Designing a minibinder for an Omnitrophica protein

The target is a 3-dehydroquinate synthase C-terminal domain-containing protein from an Omnitrophica bacterium.

Target sequence: MTKCAEIKAEIVEKDELDNKGLRAILNFGHTIGHAVESAMDYVDISHGQAVALGMIAESILAERLNMLSSSALARILNLIISLSILPRSRDIPSCSKIISRLKYDKKATQGELRFVLPVKIGRVRIVDAPSQKIIRESLQEAIRLCTG

Starting binder sequence: DEKAEALFELAIALALSFLSAQDYLKVKGDKKEAKKIVKKNLKSIFSKFSGNSVVKELAEEAYSAAEDVDFDDEDEIDEAFVKLMKFVQKKLNQ

Computed backbone of the complex, before any changes:
């Protein structure tokens, strides 16, 4: 996890000038996914489950920021749900604990917290973190889509 | 563009399928079953896009990667994913 997440983050930052959209996709879902993993007291959620939850939350965030259409969001959500990789809601740390881990990550990156968000099917964009309120609301909605 | 949309969805599905296999392997330790999980997910995904020659080429690349990738080795997973994403980007630029 930490080695893989570190390599993916480094690739996005270095390759932003070279091969932008392709390499950025490697990090889609990982900002929230890493926060989810960091918020766990026990290893109840796998890396893939955390990234899948993060992809859903970050897609909802993109729609709420008017970066992604509702129809594109529905397609992304249906795809991820169909893979049966989402965690059960009972295994997910509290939303507030996950949000506190995003703040910790912001301090560790010298105050920079960035998201890889879809802007349409086939394209992502790196953006600075929006308000905590809209992030929290997007994460809450993503958690409600998980069963259990 | 419908072609670009399909290829992006396939890229997301590929990433999640590889991660799902890695998760299964860490819990169960069964490499054959982890590979079966990837192939089952890929079959389901690709059946939704049948009739598209680009999707068929991507499916062949993804099945080959699923056979060859050591799901215990995160570097091999990342390299396989990068290879598949480069293929997707090449096709989007055509």
């Amino acid at each position: 996890m930490t080695k893989c997440a570190e390599i993916k983050a480094e690739i996005v930052e270095k390759d932003e000038l070279d091969n932008k959209g392709l390499r950025a996709i490697l990090n889609f879902g990982h900002t929230i996914g890493h926060a989810v993993e960091s918020a766990m007291d026990y290893v109840d959620i796998s890396h893939g489950q955390a990234v899948a939850l993060g992809m859903i939350a970050e897609s909802i965030l993109a729609e709420r920021l008017n970066m992604l259409s509702s129809s594109a969001l529905a397609r992304i959500l249906n795809l991820i749900i169909s893979l049966s990789i989402l965690p059960r809601s009972r295994d997910i740390p509290s939303c507030s604990k996950i949000i506190s881990r995003l703040k910790y990550d912001k301090k560790a990156t010298q105050g920079e917290l960035r998201f890889v968000l879809p802007v349409k099917i086939g394209r992502v964009r790196i953006v600075d973190a929006p308000s905590q309120k809209i992030i929290r609301e997007s994460l809450q909605e993503a958690i409600r889509l998980c069963t259990g | 563009d419908e072609k670009a949309e399909a290829l992006f969805e396939l890229a997301i599905a590929l990433a999640l399928s590889f991660l799902s296999a890695q998760d299964y392997l860490k819990v169960k330790g069964d490499k054959k079953e982890a590979k079966k999980i990837v192939k089952k997910n890929l079959k389901s995904i690709f059946s939704k896009f049948s009739g598209n020659s680009v999707v068929k080429e991507l499916a062949e690349e993804a099945y080959s990667a699923a056979e060859d990738v050591d799901f215990d080795d995160e570097d091999e997973i990342d390299e396989a994913f990068v290879k598949l994403m480069k293929f997707v980007q090449k096709k989007l630029n055509q």

All structures and binding effects here are inferred by computation, not observed in experiments.

In the binder's first helix, A4 grazes target I121 and G122, I12 rests on target F28 and L79, and L16 sits among target A52, M55, I80, L83 and I85. Would you expect A4E+I12D+L16M to destabilise the complex? Yes, it is likely less stable than with the starting design, which stays. No reliable pose emerges. Burying a charged aspartate among hydrophobic residues is a plausible cause, though three substitutions come together.

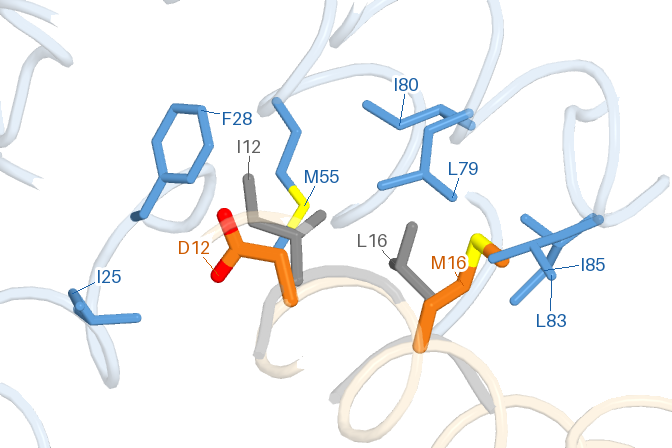
L16M and I12D, laid onto the earlier pose near target F28, M55, L79 and L83, with old side chains gray, new ones orange and target residues blue. These views use one predicted model apiece and draw its polar contacts as dashes; some don't hold up in repeat predictions, and the text doesn't count them.

Binder E9 forms a salt bridge with target R75 and touches L79 and I121, while binder S17 brushes target L83 and binder M85 lies against target L22. Where does E9Q+S17Y+M85L land relative to the best design so far? Below it in the predictions, with no dependable pose. The bulky tyrosine may crowd the interface, but no one substitution can be blamed.

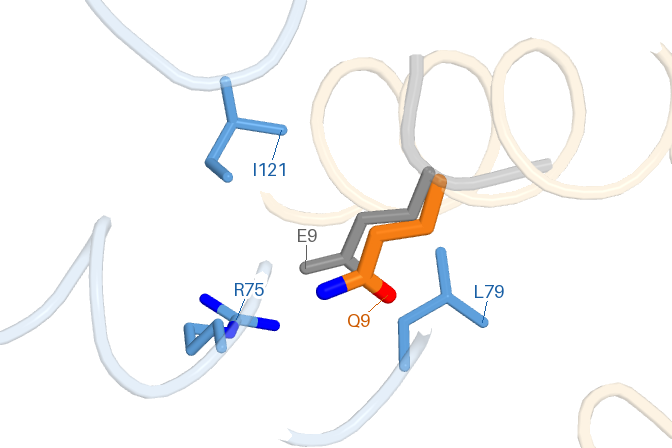
E9Q beside target R75, L79 and I121.

Binder L16 occupies its hydrophobic pocket, and binder Q89 hydrogen-bonds to target N19 and touches L22. Does L16N+Q89H increase binding, decrease it or leave it unchanged? Predicted binding decreases, and the binder cannot be placed confidently. Asparagine probably suits the pocket poorly because its amide needs polar partners, although histidine may also disturb the bond to N19.

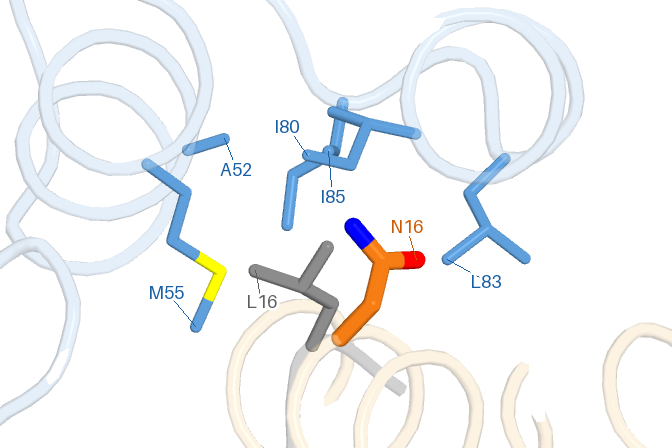
L16N, laid onto the earlier pose among target A52, M55, I80, L83 and I85.

Binder Q22 only skims target H47, and binder V82 is just within reach of target R23 and L26. Is Q22H+V82Q likely to destabilise the complex? Yes, the prediction is worse, and no convincing pose is found. The slight contacts of the old residues do not explain this.

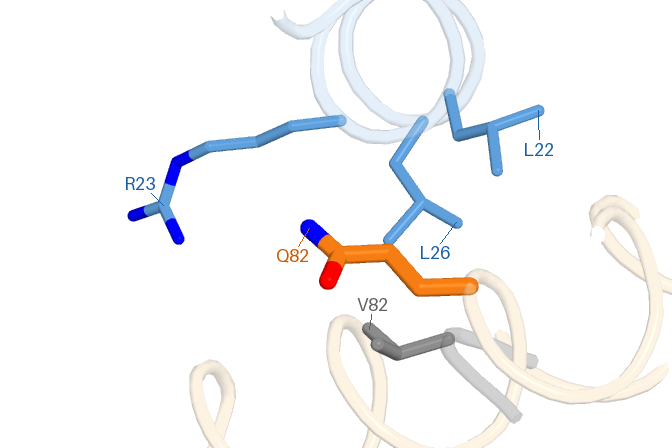
V82Q near target L22, R23 and L26.

Binder L16 fills the pocket around target M55 and L83, while binder D78 lightly touches target C4 and I7. How does L16M+D78W compare with the best design so far? It is predicted to fall below it, with an uncertain pose. Both candidates carrying L16M fare worse, so flexible methionine may fit less well than branched leucine. Neither isolates it, however, and the large tryptophan could be responsible here.

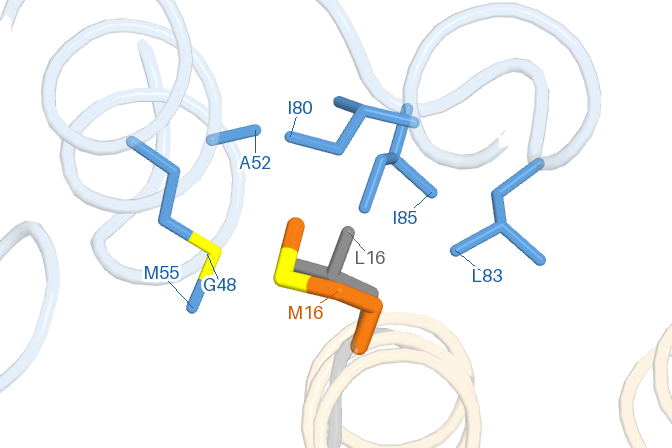
L16M among target G48, A52, M55, I80, L83 and I85.

Binder A15, in the first helix, makes no lasting contact with the target. What does A15Q do to binding? Predicted binding increases greatly, and this becomes the best design so far. Q15 lies against target L26 and hydrogen-bonds to its backbone. Binder L19 also gains target H47, while binder F81 loses target I25. The longer side chain probably spans a gap that alanine leaves open, with the amide adding a polar anchor.

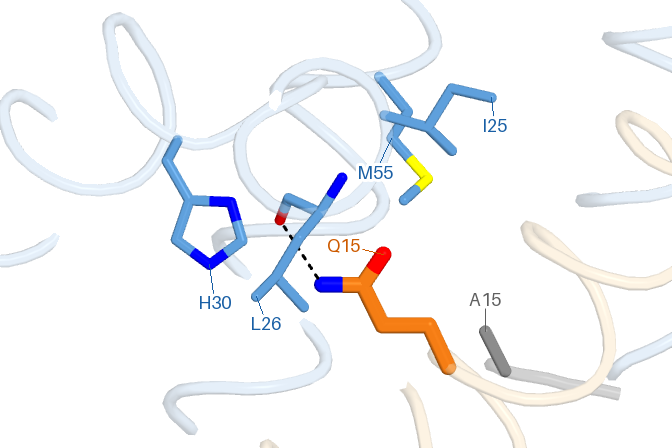
A15Q near target I25, L26, H30 and M55.

Next door, binder L16 is still enclosed by target A52, M55, I80, L83 and I85. Would you expect L16Y to destabilise the complex? Yes, it is likely far less stable, and no trustworthy pose remains. This lone substitution shows that the position matters. The pocket appears to fit leucine closely, leaving little room for a rigid ring and its hydroxyl.

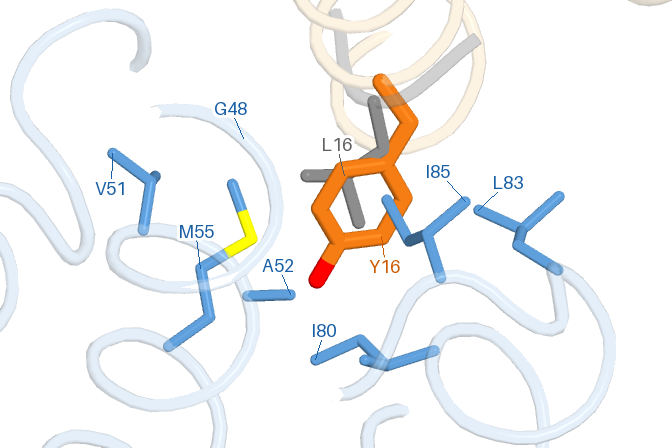
L16Y among target V51, A52, M55, I80, L83 and I85.

Binder Q15 holds target L26 through packing and a backbone hydrogen bond, and binder L19 covers target H47, G48 and V51. Where does Q15M+L19E land against the best design so far? Below it, by prediction. M15 touches target L26 and M55 but lacks the hydrogen bond, and E19 keeps only H47. Binder K86 and Q89 gain hydrogen bonds to target N19 and the L17 backbone, apparently too little to compensate. The lost bond, the lost hydrophobic cover or both may be the cost.

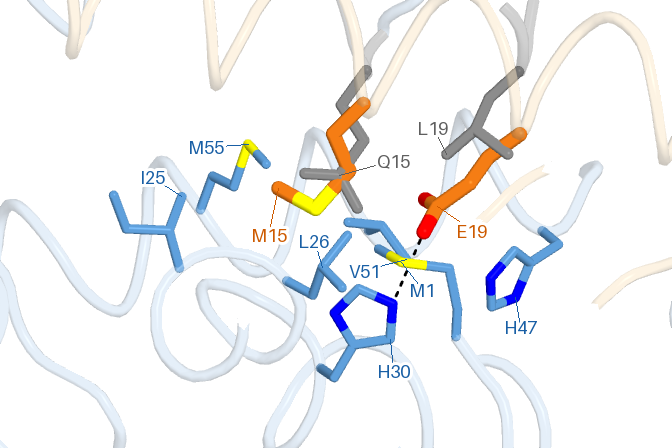
Q15M and L19E near target L26, H30, H47, V51 and M55.

Binder A65, in the third helix, has no regular target partner, and V82, in the fourth, grazes target L22 and L26. Does A65I+V82E raise or lower binding? Predicted binding is about unchanged, so neither substitution is kept. The new residues make no sustained contact. Binder I12 gains target M55 and binder Q89 gains target L22, while binder D78 loses target L26. Both substituted positions seem peripheral.

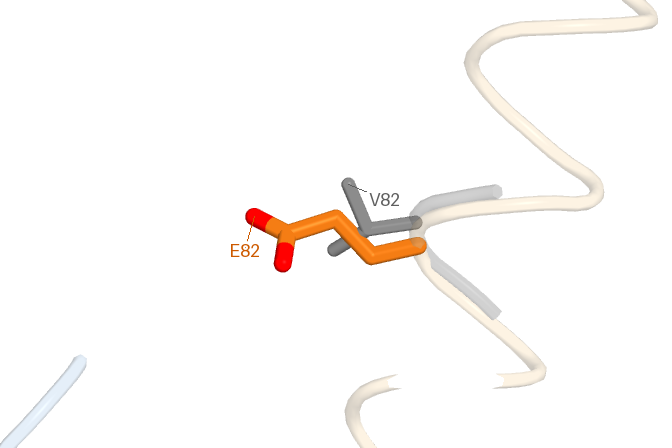
V82E, with the old binder laid onto the new pose and no target residue close enough to draw.

Binder V82 still has only its faint contact with target L22 and L26. Would V82A alone destabilise the complex? No, stability likely stays about the same, and valine is retained. A82 has no steady partner, and binder D78 again loses target L26. The valine side chain probably contributes little here.

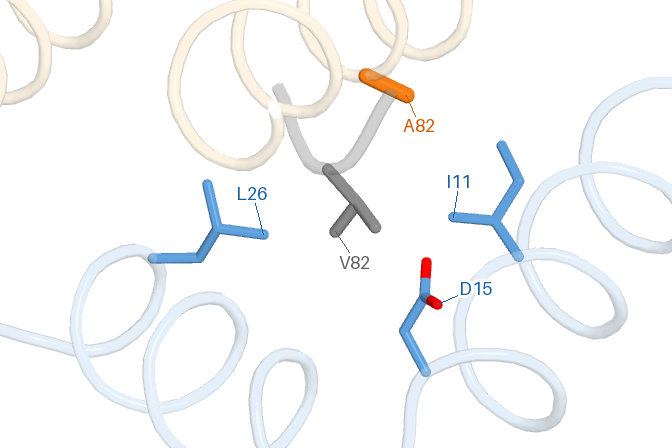
V82A near target I11, D15 and L26.

Binder E5 and E9 both form salt bridges with target R75 and touch I121, with E9 also on L79, while binder V27 makes no consistent contact. Where does E5M+E9Q+V27A land? Above the best design so far in the predictions, and all three are carried forward. M5 lies along target A72, R75 and I76. Q9 touches target R75 and L79 and hydrogen-bonds to R75, including its backbone. Binder E2 takes over the salt bridge, binder F8 trades target I121 for P118, and binder K86 bonds to target N19.

This target helix may prefer hydrophobic cover plus one charge partner to a cluster of acids, though the credit cannot be divided. E9Q also appears in an earlier losing candidate, so its company seems to matter.

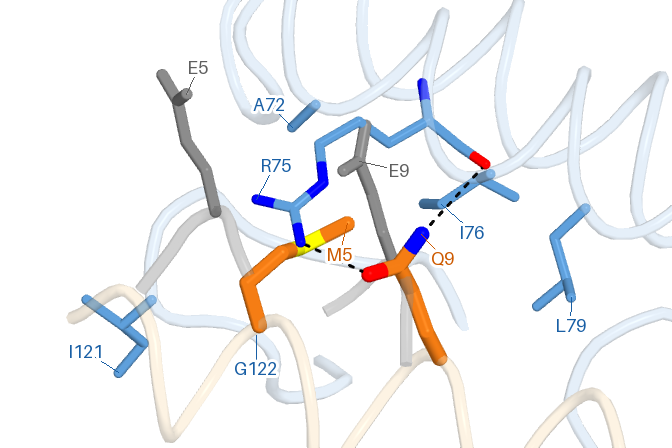
E9Q and E5M near target A72, R75, I76, L79 and I121.

Binder S44, in the second helix, and L84, in the fourth, both lack stable target contacts. Is binding increased, decreased or unchanged by S44T+L84A? It is predicted to increase, and both substitutions are kept. T44 meets target S82, binder N41 settles against target L83, and A84 stays off the interface. Threonine's extra methyl may help seat the second helix, although L84A could act through the binder's own packing.

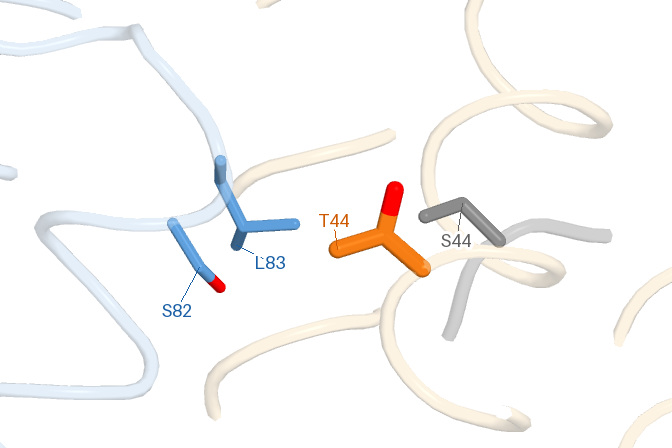
S44T beside target S82 and L83.

Binder F8 nestles among target I25, F28, I76, P118, G122 and V124, and binder D23 hydrogen-bonds to target S46 and the G48 backbone. Would you expect F8P+D23L to destabilise the complex? Yes, the predicted loss is large, and no credible pose is found. Proline removes the aromatic ring and tends to break helices, while leucine cannot make aspartate's hydrogen bonds. Either could account for the result.

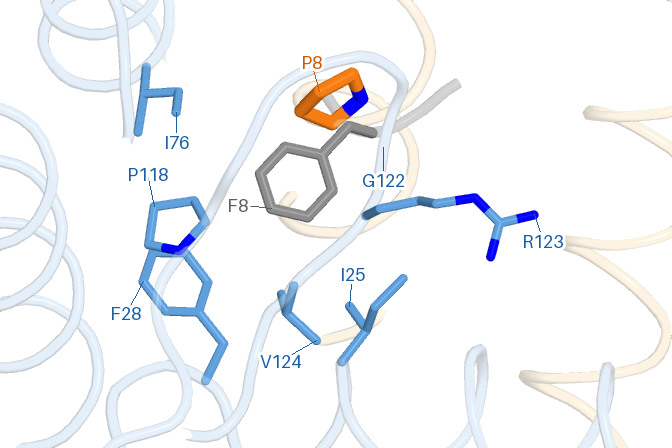
F8P near target I25, F28, I76, P118, G122 and V124.

Binder E2 pairs with target R75, binder Q15 touches target L26 and bonds to its backbone, and binder L92 has no persistent contact. Where does E2R+Q15E+L92Y stand relative to the best design so far? Roughly on par in the predictions, and it is not adopted. R2 and Y92 find no steady partner, and E15 still lies on L26 without the hydrogen bond. Binder A11 gains target I25, while binder K86 loses target L22. The salt bridge and hydrogen bond thus seem dispensable here, hinting that reaching L26 is much of the value of position 15.

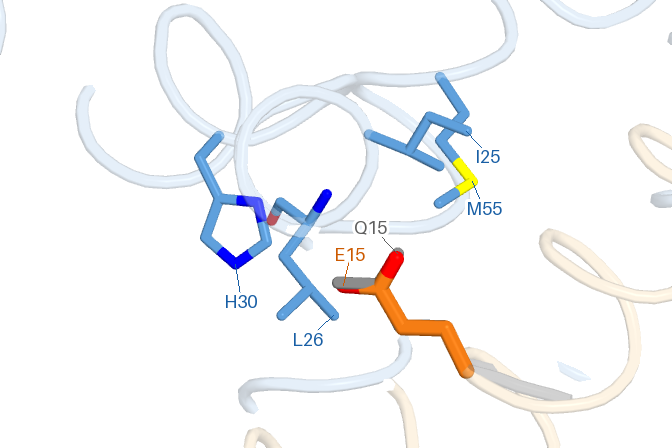
Q15E near target I25, L26, H30 and M55.

Binder A13 rests on target L79, and binder K83 has no enduring target contact. What is the effect of A13T+K83E on binding? Predicted binding increases, and both are kept. T13 only brushes target L79 and L83, and E83 makes no steady contact. Binder I45 gains target S82 and binder F49 gains target N78 and S82, while binder Q9 loses its hydrogen bonds to target R75 and binder D23 packs less against target S46. The new side chains' own contacts do not explain the gain, which may come from the second helix settling closer.

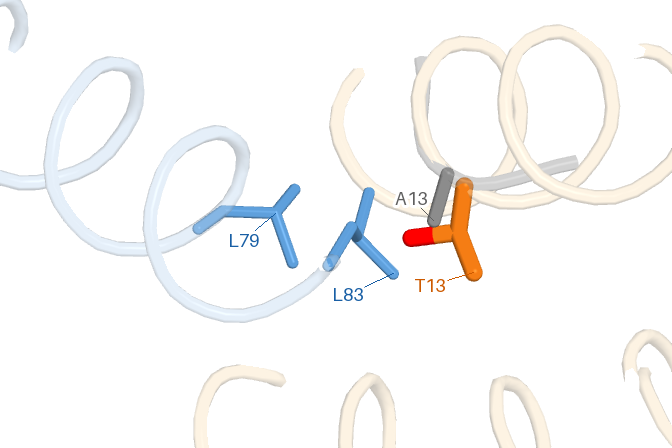
A13T beside target L79 and L83.

Which design is best overall? The one carrying E5M+E9Q+A13T+A15Q+V27A+S44T+K83E+L84A, which has a confidently modelled interface and is predicted to bind far better than the start.

Final binder sequence: DEKAMALFQLAITLQLSFLSAQDYLKAKGDKKEAKKIVKKNLKTIFSKFSGNSVVKELAEEAYSAAEDVDFDDEDEIDEAFVEAMKFVQKKLNQ

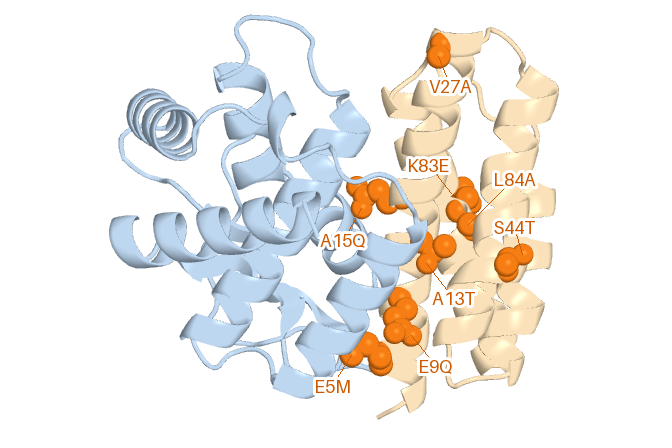
The whole final complex, with the target pale blue, the binder pale orange and side chains that differ from the start as orange spheres.

What does this target want from a binder? The predictions favor a first helix with a hydrophobic face: aromatic F8 near target F28, I76 and V124, aliphatic I12 against target F28 and L79, L16 in the pocket around target M55 and L83, and L19 over target G48 and V51. They also favor a side chain at binder position 15 long enough to reach target L26, with glutamine the best supported. Positions 15 and 16 have the clearest evidence, since single substitutions there have large predicted effects.

Around this core, the favored design places M5 and Q9 along the target helix bearing R75, and D23 against target S46. Its second helix covers target S82 and L83 with N41, I45 and F49. Its fourth puts hydrophobic F81 and M85 on target I25, L26 and L22, with polar K86 and Q89 near target N19 and L17.

Above all, the predictions argue against tyrosine at binder position 16. From combined substitutions, they also caution against methionine or asparagine there, acids at 12 or 19, proline at 8 and leucine at 23. Preserving the hydrophobic fit appears to matter more than keeping every salt bridge or hydrogen bond at its edge.